A binder for this site on cyanate hydratase from Mycobacterium avium faced a mixed chemical surface. Aliphatic side chains, prolines and aromatic rings lay among charged groups and exposed backbone, so covering the nonpolar parts risked leaving polar atoms without water or a partner.

Target sequence: MLGRMTRNQLTEQIVVARLAKGLTWQELADAIGRPLLWTTSALLGQHPIPAELGRILVDKLGLDESAVPVLAAPPMRGGLPTAVPTDPTIYRFYEALQVYGGALKEVIAEQFGDGIMSAINFSVDLQKKPHPSGDRVVVTFDGKFLPYQWVSSEQ

Starting sequence of the 88-residue helical minibinder: GREEFDKIFGALKEEFTALIKESRENGKLKTEKEREAVYDKIKDRLDDVVIEYLEQSYRNGTYTQENFSIFENMAISLADEMESKIYQ

Co-folded model of the target and the binder:
């Protein structure tokens, strides 16, 4: 039954159900054979989850089958409440772009040329890296570089 | 606008659906490597479409971050949909 539950209401149910069942995000990702951050992001409302995978997740979370088509529907992307994040954990990544965004652009242009990194051939990974002074958070953005063609009919 | 986007992605969906059907009929979706190869072709095609759109929007002075985000999200959503069909 698709009619009444909003995607945000489903996300709230997912968060609660996961905790109640003692499931990790990694276990949910493993259940569908998809990357950890993709799976977590999709369950938090940022990607549609195909019905075949959605059924596995809904069953594992103990949710009603009516959730499957809600997960499969294209979502409104952009799940943060403000353009500048206020949560300190999330804000740190925004701050990194404020400090390093210009350098990233310059070095990418130098090494790859004029263009952008793909949002389609793209993945994000997170690793916990042990260190004597404390564990490190390592985030990798892996995206295909898309050069601008700038094709002129008068070349 | 949105009507032109719907036409572009509707045509792409037909193209990809035909590719998946042909691949399945030819026995080219049986292994994980075969499925990945078909999906990679679809993603690469969508990358080309997105970069072409971005370039054209700059050339004709119509670029907005909002419109690019909508176009790109439609491409990502189509890629996700096609992946699901590949694994059916």
């Amino acid at each position: 039954m698709l009619g009444r539950m909003t995607r945000n209401q489903l996300t709230e149910q997912i968060v609660v159900a996961r905790l109640a069942k003692g499931l990790t995000w990694q276990e949910l990702a493993d259940a569908i054979g998809r990357p950890l951050l993709w799976t977590t992001s999709a369950l938090l409302g940022q990607h549609p989850i195909p019905a075949e995978l959605g059924r596995i997740l809904v069953d594992k979370l103990g949710l009603d089958e009516s959730a499957v088509p809600v997960l499969a529907a294209p979502p409104m992307r952009g799940g943060l409440p403000t353009a500048v994040p206020t949560d300190p954990t999330i804000y740190r990544f925004y701050e990194a772009l404020q400090v390093y965004g210009g350098a990233l652009k310059e070095v990418i242009a130098e090494q790859f040329g004029d263009g952008i990194m793909s949002a389609i051939n793209f993945s994000v990974d997170l690793q916990k890296k042990p260190h004597p002074s404390g564990d490190r958070v390592v985030v990798t953005f892996d995206g295909k570089f898309l050069p601008y063609q700038w094709v002129s009919s008068e070349q | 606008g949105r009507e032109e986007f719907d036409k572009i992605f509707g045509a792409l969906k037909e193209e990809f659906t035909a590719l998946i059907k042909e691949s399945r009929e030819n026995g080219k979706l049986k292994t994980e490597k075969e499925r990945e190869a078909v999906y990679d072709k679809i993603k690469d095609r969508l990358d080309d479409v997105v970069i072409e759109y971005l370039e054209q929007s700059y050339r004709n002075g119509t670029y907005t971050q909002e419109n690019f985000s909508i176009f790109e999200n439609m491409a990502i959503s189509l890629a996700d949909e096609m992946e699901s069909k590949i694994y059916q």

All structures and binding effects described here were computed, and none was measured. Mutations always refer to the binder, and each variant was compared with its parent, the best design at that point.

The first variant combined E52N, E55S and E83Y, and its predicted binding was stronger. On helix 2, N52 gained a hydrogen bond to target Q149, while S55 kept the glutamate's bond to the Q149 backbone but gave up target Y148 and W150. On helix 3, Y83 replaced a salt bridge to target R34 with a hydrogen bond and laid its ring against target W38 and P50. No single mutation could be credited, and all three were carried forward.

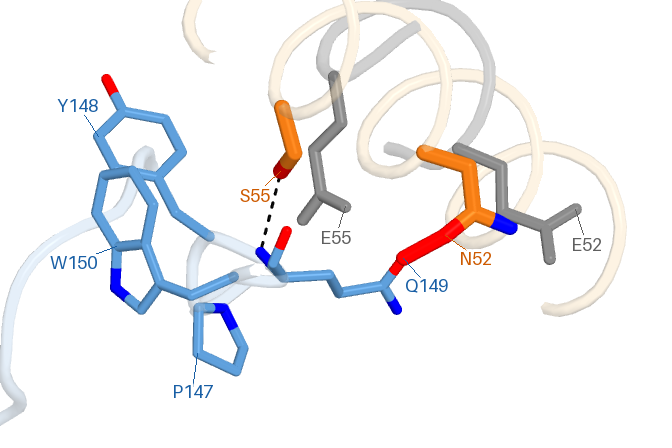
E55S and E52N beside target P147, Y148, Q149 and W150, with old side chains in gray, new ones in orange and target residues in blue. Throughout, dashed lines are the polar contacts of just the one model drawn; the text goes by what most predictions agree on, which may be fewer bonds.

Together, L46K, N52H and D80Y made predicted binding far weaker. K46 settled against target I120, and H52 kept a bond to target Q149 while adding S153. Y80 gave up a salt bridge with target R77 for hydrogen bonds to target Q46 and H47 and broader packing. The lost charge pair or the ring's bulk may have outweighed these additions.

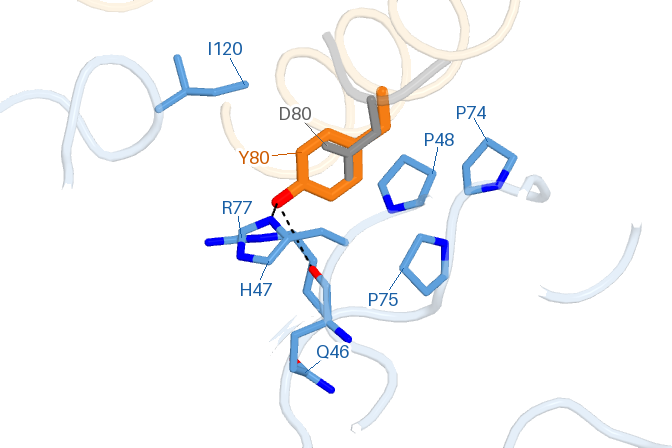
D80Y among target Q46, H47, P48, P75 and R77.

Predicted binding was also far weaker with K7E, I51L and Y83E. Position 7, on helix 1, lay outside the interface. L51 shifted its packing from target I116 toward Q149, and E83 recovered the salt bridge to target R34 but abandoned W38 and P50. Either loss of nonpolar packing could have contributed.

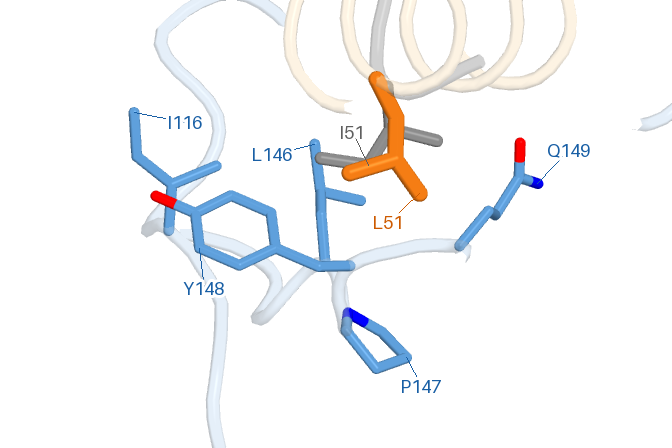
I51L with target I116 and L146 through Q149.

The combination of K43N, S55Y and I76Y greatly weakened predicted binding. The shorter N43 retained target I120 but not N121, and Y55 leaned on target Y148 without bonding to the Q149 backbone. Y76 added a hydrogen bond to target H47 and contact with A119, though its own effect could not be separated.

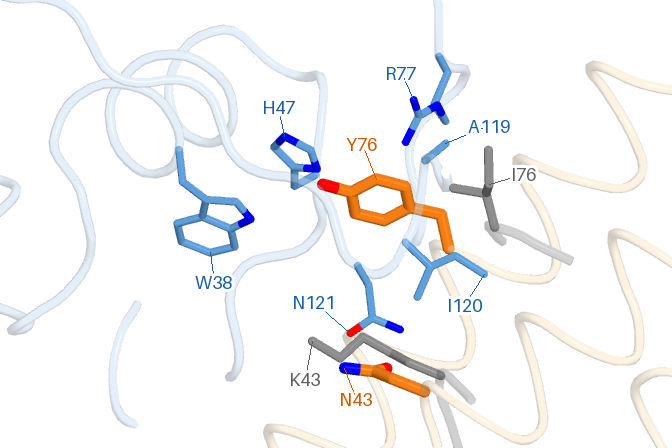
I76Y and K43N with target H47, R77, A119, I120 and N121.

R59F left predicted binding about the same and was not kept. At this helix 2 position, phenylalanine preserved the arginine's contact with target W150 but lost its bond to the Q149 backbone, suggesting that this bond was dispensable.

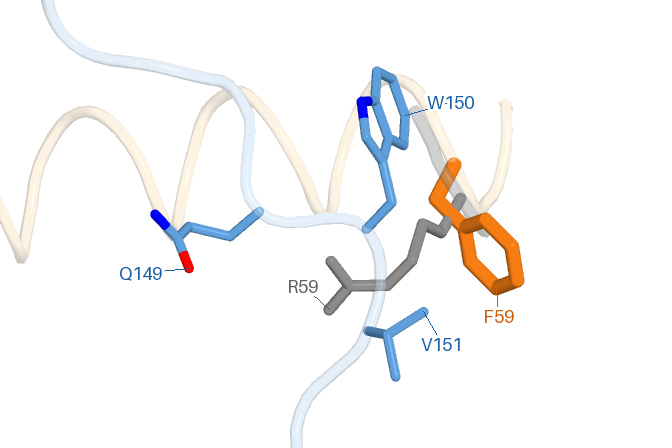
R59F beside target Q149, W150 and V151.

With N52D, predicted binding was weaker. The asparagine had hydrogen-bonded to target Q149, whereas aspartate only grazed it. The two side chains are similar in size, so the lost amide donor or the added negative charge was the likelier cause.

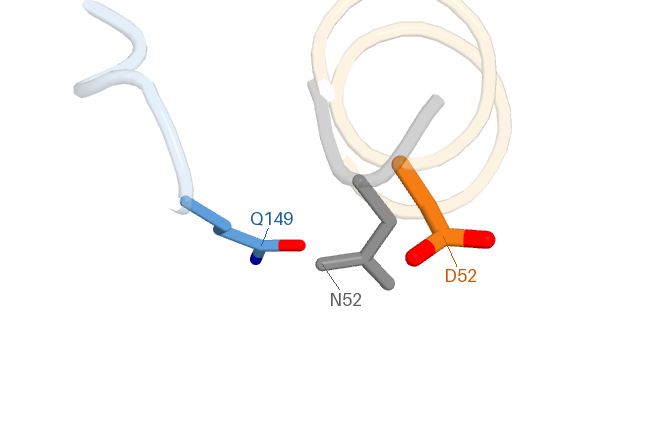
N52D beside target Q149.

Q56E made no appreciable difference to predicted binding, and the parent stood. Neither side chain at this helix 2 position made lasting contact with the target.

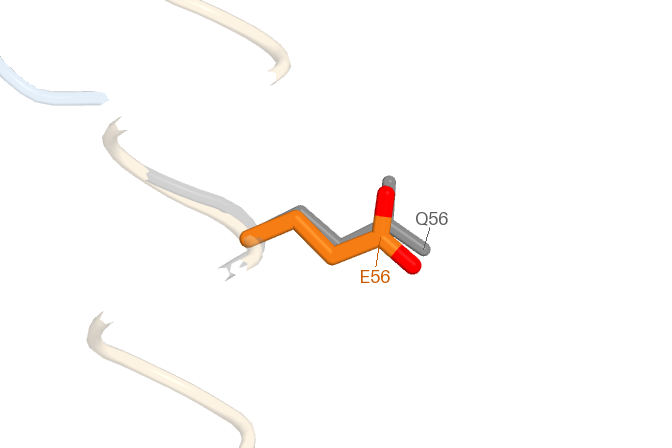
Q56E, with no target residue near enough to be drawn.

Weaker predicted binding followed L54I. Leucine had spanned target I116 and Y148 from helix 2, but isoleucine reached only Y148, and binder Y83 also lost its packing farther away. Because the two residues are isomers, the result pointed to shape rather than hydrophobicity.

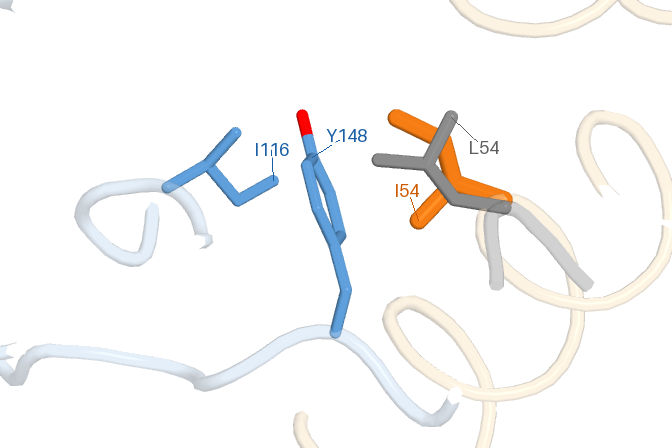
L54I with target I116 and Y148.

A variant carrying E34Q, R59Q and D80G showed slightly stronger predicted binding and became the parent. Position 34 stayed clear of the target. Q59 remained against target W150 and moved its backbone hydrogen bond from target Q149 to V151. G80 surrendered the salt bridge to target R77 and most contact with P48. That salt bridge thus appeared inessential, making bulk the more plausible problem with the earlier Y80, although the source of the gain remained unresolved.

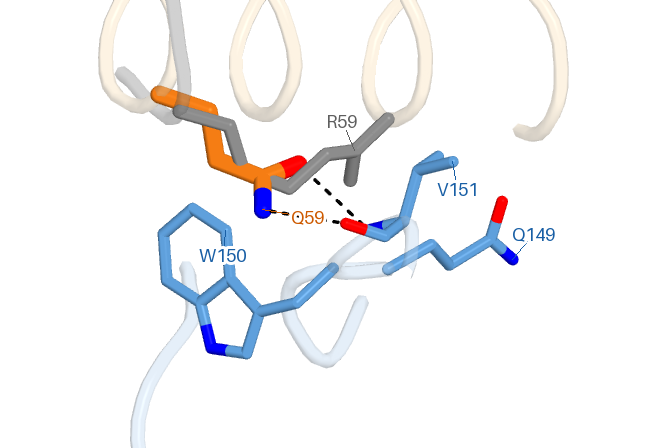
R59Q beside target Q149, W150 and V151.

With K43H, Y83W and S84F, predicted binding became far weaker. H43 kept its packing and added hydrogen bonds to target N121. W83 lost the tyrosine's bond to target R34 and its contact with W38, while F84 traded a bond to the backbone of target A72 for packing against W38 and P48 through P50. Two enlarged neighboring side chains may have competed for the same surface.

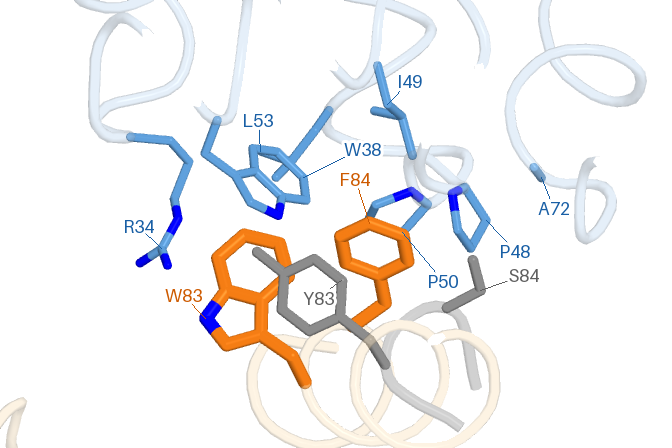
Y83W and S84F with target R34, W38, P48, P50, L53 and A72.

On its own, S84V slightly strengthened predicted binding and was carried forward. Valine lost the serine's bond to the backbone of target A72 but rested against target P48 and P50. A compact nonpolar group apparently suited these proline rings a little better than a hydroxyl did.

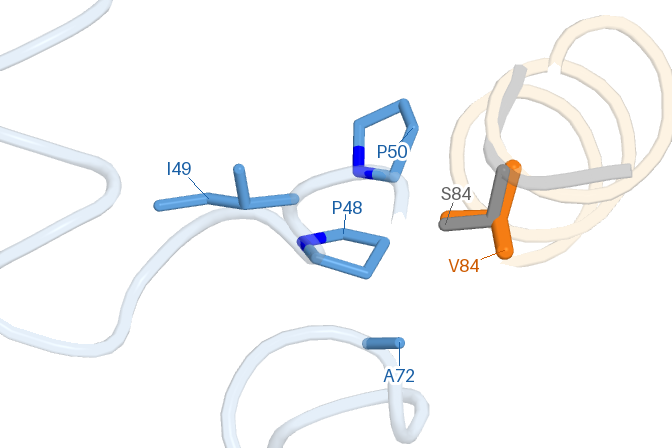
S84V with target P48, I49, P50 and A72.

Predicted binding was essentially unchanged by S55T, which was not retained. Threonine, which also carries a hydroxyl, reproduced the serine's bond to the backbone of target Q149 and its packing along Y148 to W150.

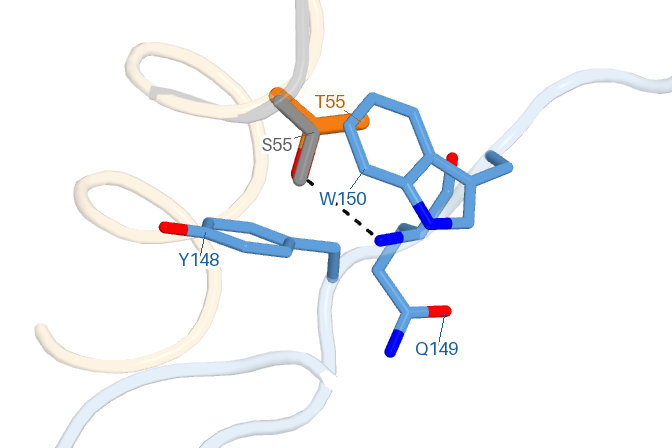
S55T beside target Y148, Q149 and W150.

V50Y likewise left predicted binding level, and the parent was kept. Valine on helix 2 had only brushed target I120, whereas tyrosine lay against both I120 and L146. Binder I51 meanwhile lost target I116, which may have offset the gain.

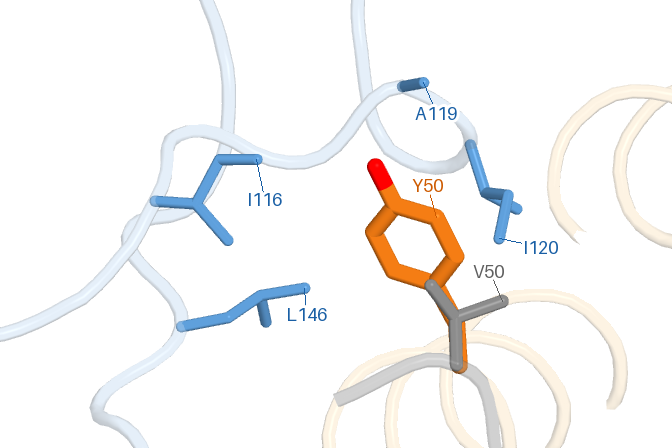
V50Y with target I116, A119, I120 and L146.

Combining K43W, D44E and Y87V gave much weaker predicted binding. W43 touched the same target residues as lysine had. E44, despite keeping its charge, lost both the hydrogen bond to target N121 and the salt bridge to K144, suggesting that carboxylate reach mattered. On helix 3, V87 stayed on target P50 but could not bond to R34 as tyrosine had, so the cost may have been shared.

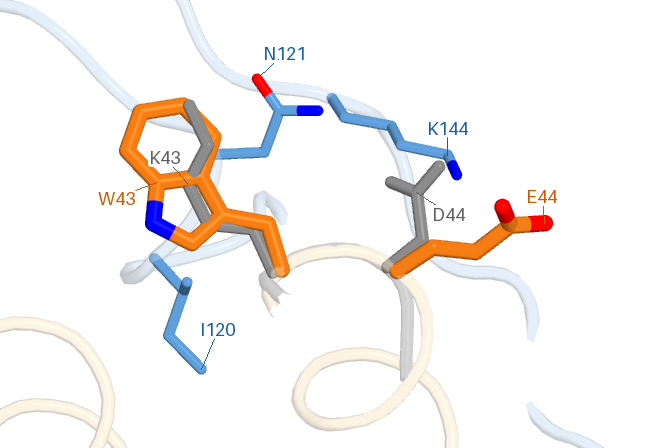
K43W and D44E with target I120, N121 and K144.

S55I weakened predicted binding. Isoleucine still lay along target Y148 to W150 but lacked the bond to the Q149 backbone, and binder I51 and Y58 lost some packing. Since the similarly branched threonine had been tolerated, the missing hydroxyl or the extra bulk was probably responsible.

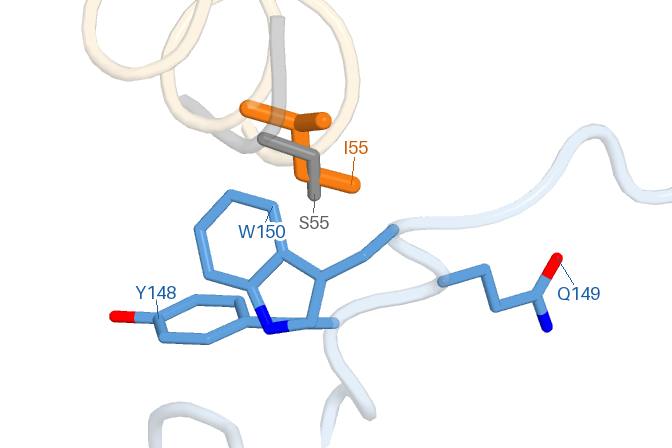
S55I beside target Y148, Q149 and W150.

For V84M, predicted binding was weaker than the parent's. Methionine kept target P48 and P50 and extended to I49 and A72, while binder N73 lost its bond to target R77. The local contacts did not explain the decline, although confining a long, flexible side chain can be costly.

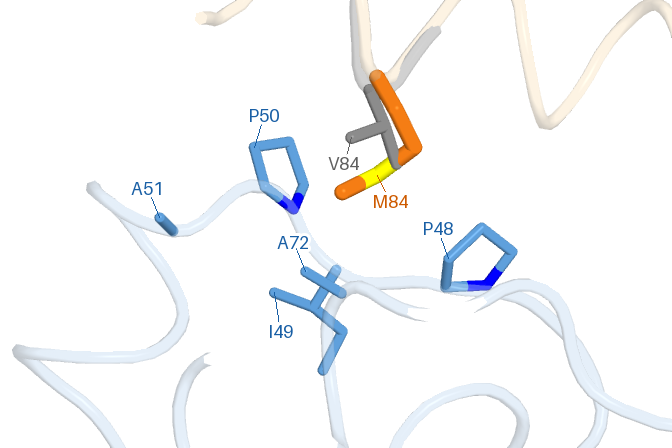
V84M with target P48, I49, P50, A51 and A72.

The best design overall carried E34Q, E52N, E55S, R59Q, D80G, E83Y and S84V, and was predicted to bind far more strongly than the starting design, with a confidently modelled interface.

Final sequence: GREEFDKIFGALKEEFTALIKESRENGKLKTEKQREAVYDKIKDRLDDVVINYLSQSYQNGTYTQENFSIFENMAISLAGEMYVKIYQ

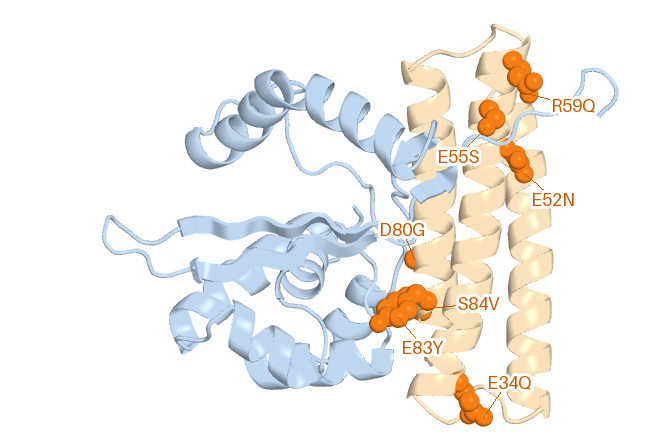
The whole final complex, with the target in pale blue, the binder in pale orange and side chains that differ from the start as orange spheres.

The predictions favored a binder whose helix 2 covered target I116 and L146 through W150 with I51, L54 and Y58, with leucine preferred over its isomer at 54. Around this nonpolar core, they favored a neutral amide at 52 and a small hydroxyl side chain at 55, both facing target Q149. Binder K43, D44 and D47 held the region around target S118, I120, N121 and K144, although none was tested alone. On helix 3, the preferred arrangement placed tyrosines at 83 and 87, each bonding to target R34 while covering P50, and a compact valine at 84 against the target's prolines. Binder positions 50, 56 and 59 tolerated the changes tried. The predictions argued against aspartate at 52, isoleucine at 54 or 55 and methionine at 84, and less certainly, from combined mutations, against a longer acid at 44 or large rings at 55, 80 and 84. Side chains that fitted the local shape and hydrogen bonding generally fared better than those that simply touched more of the target.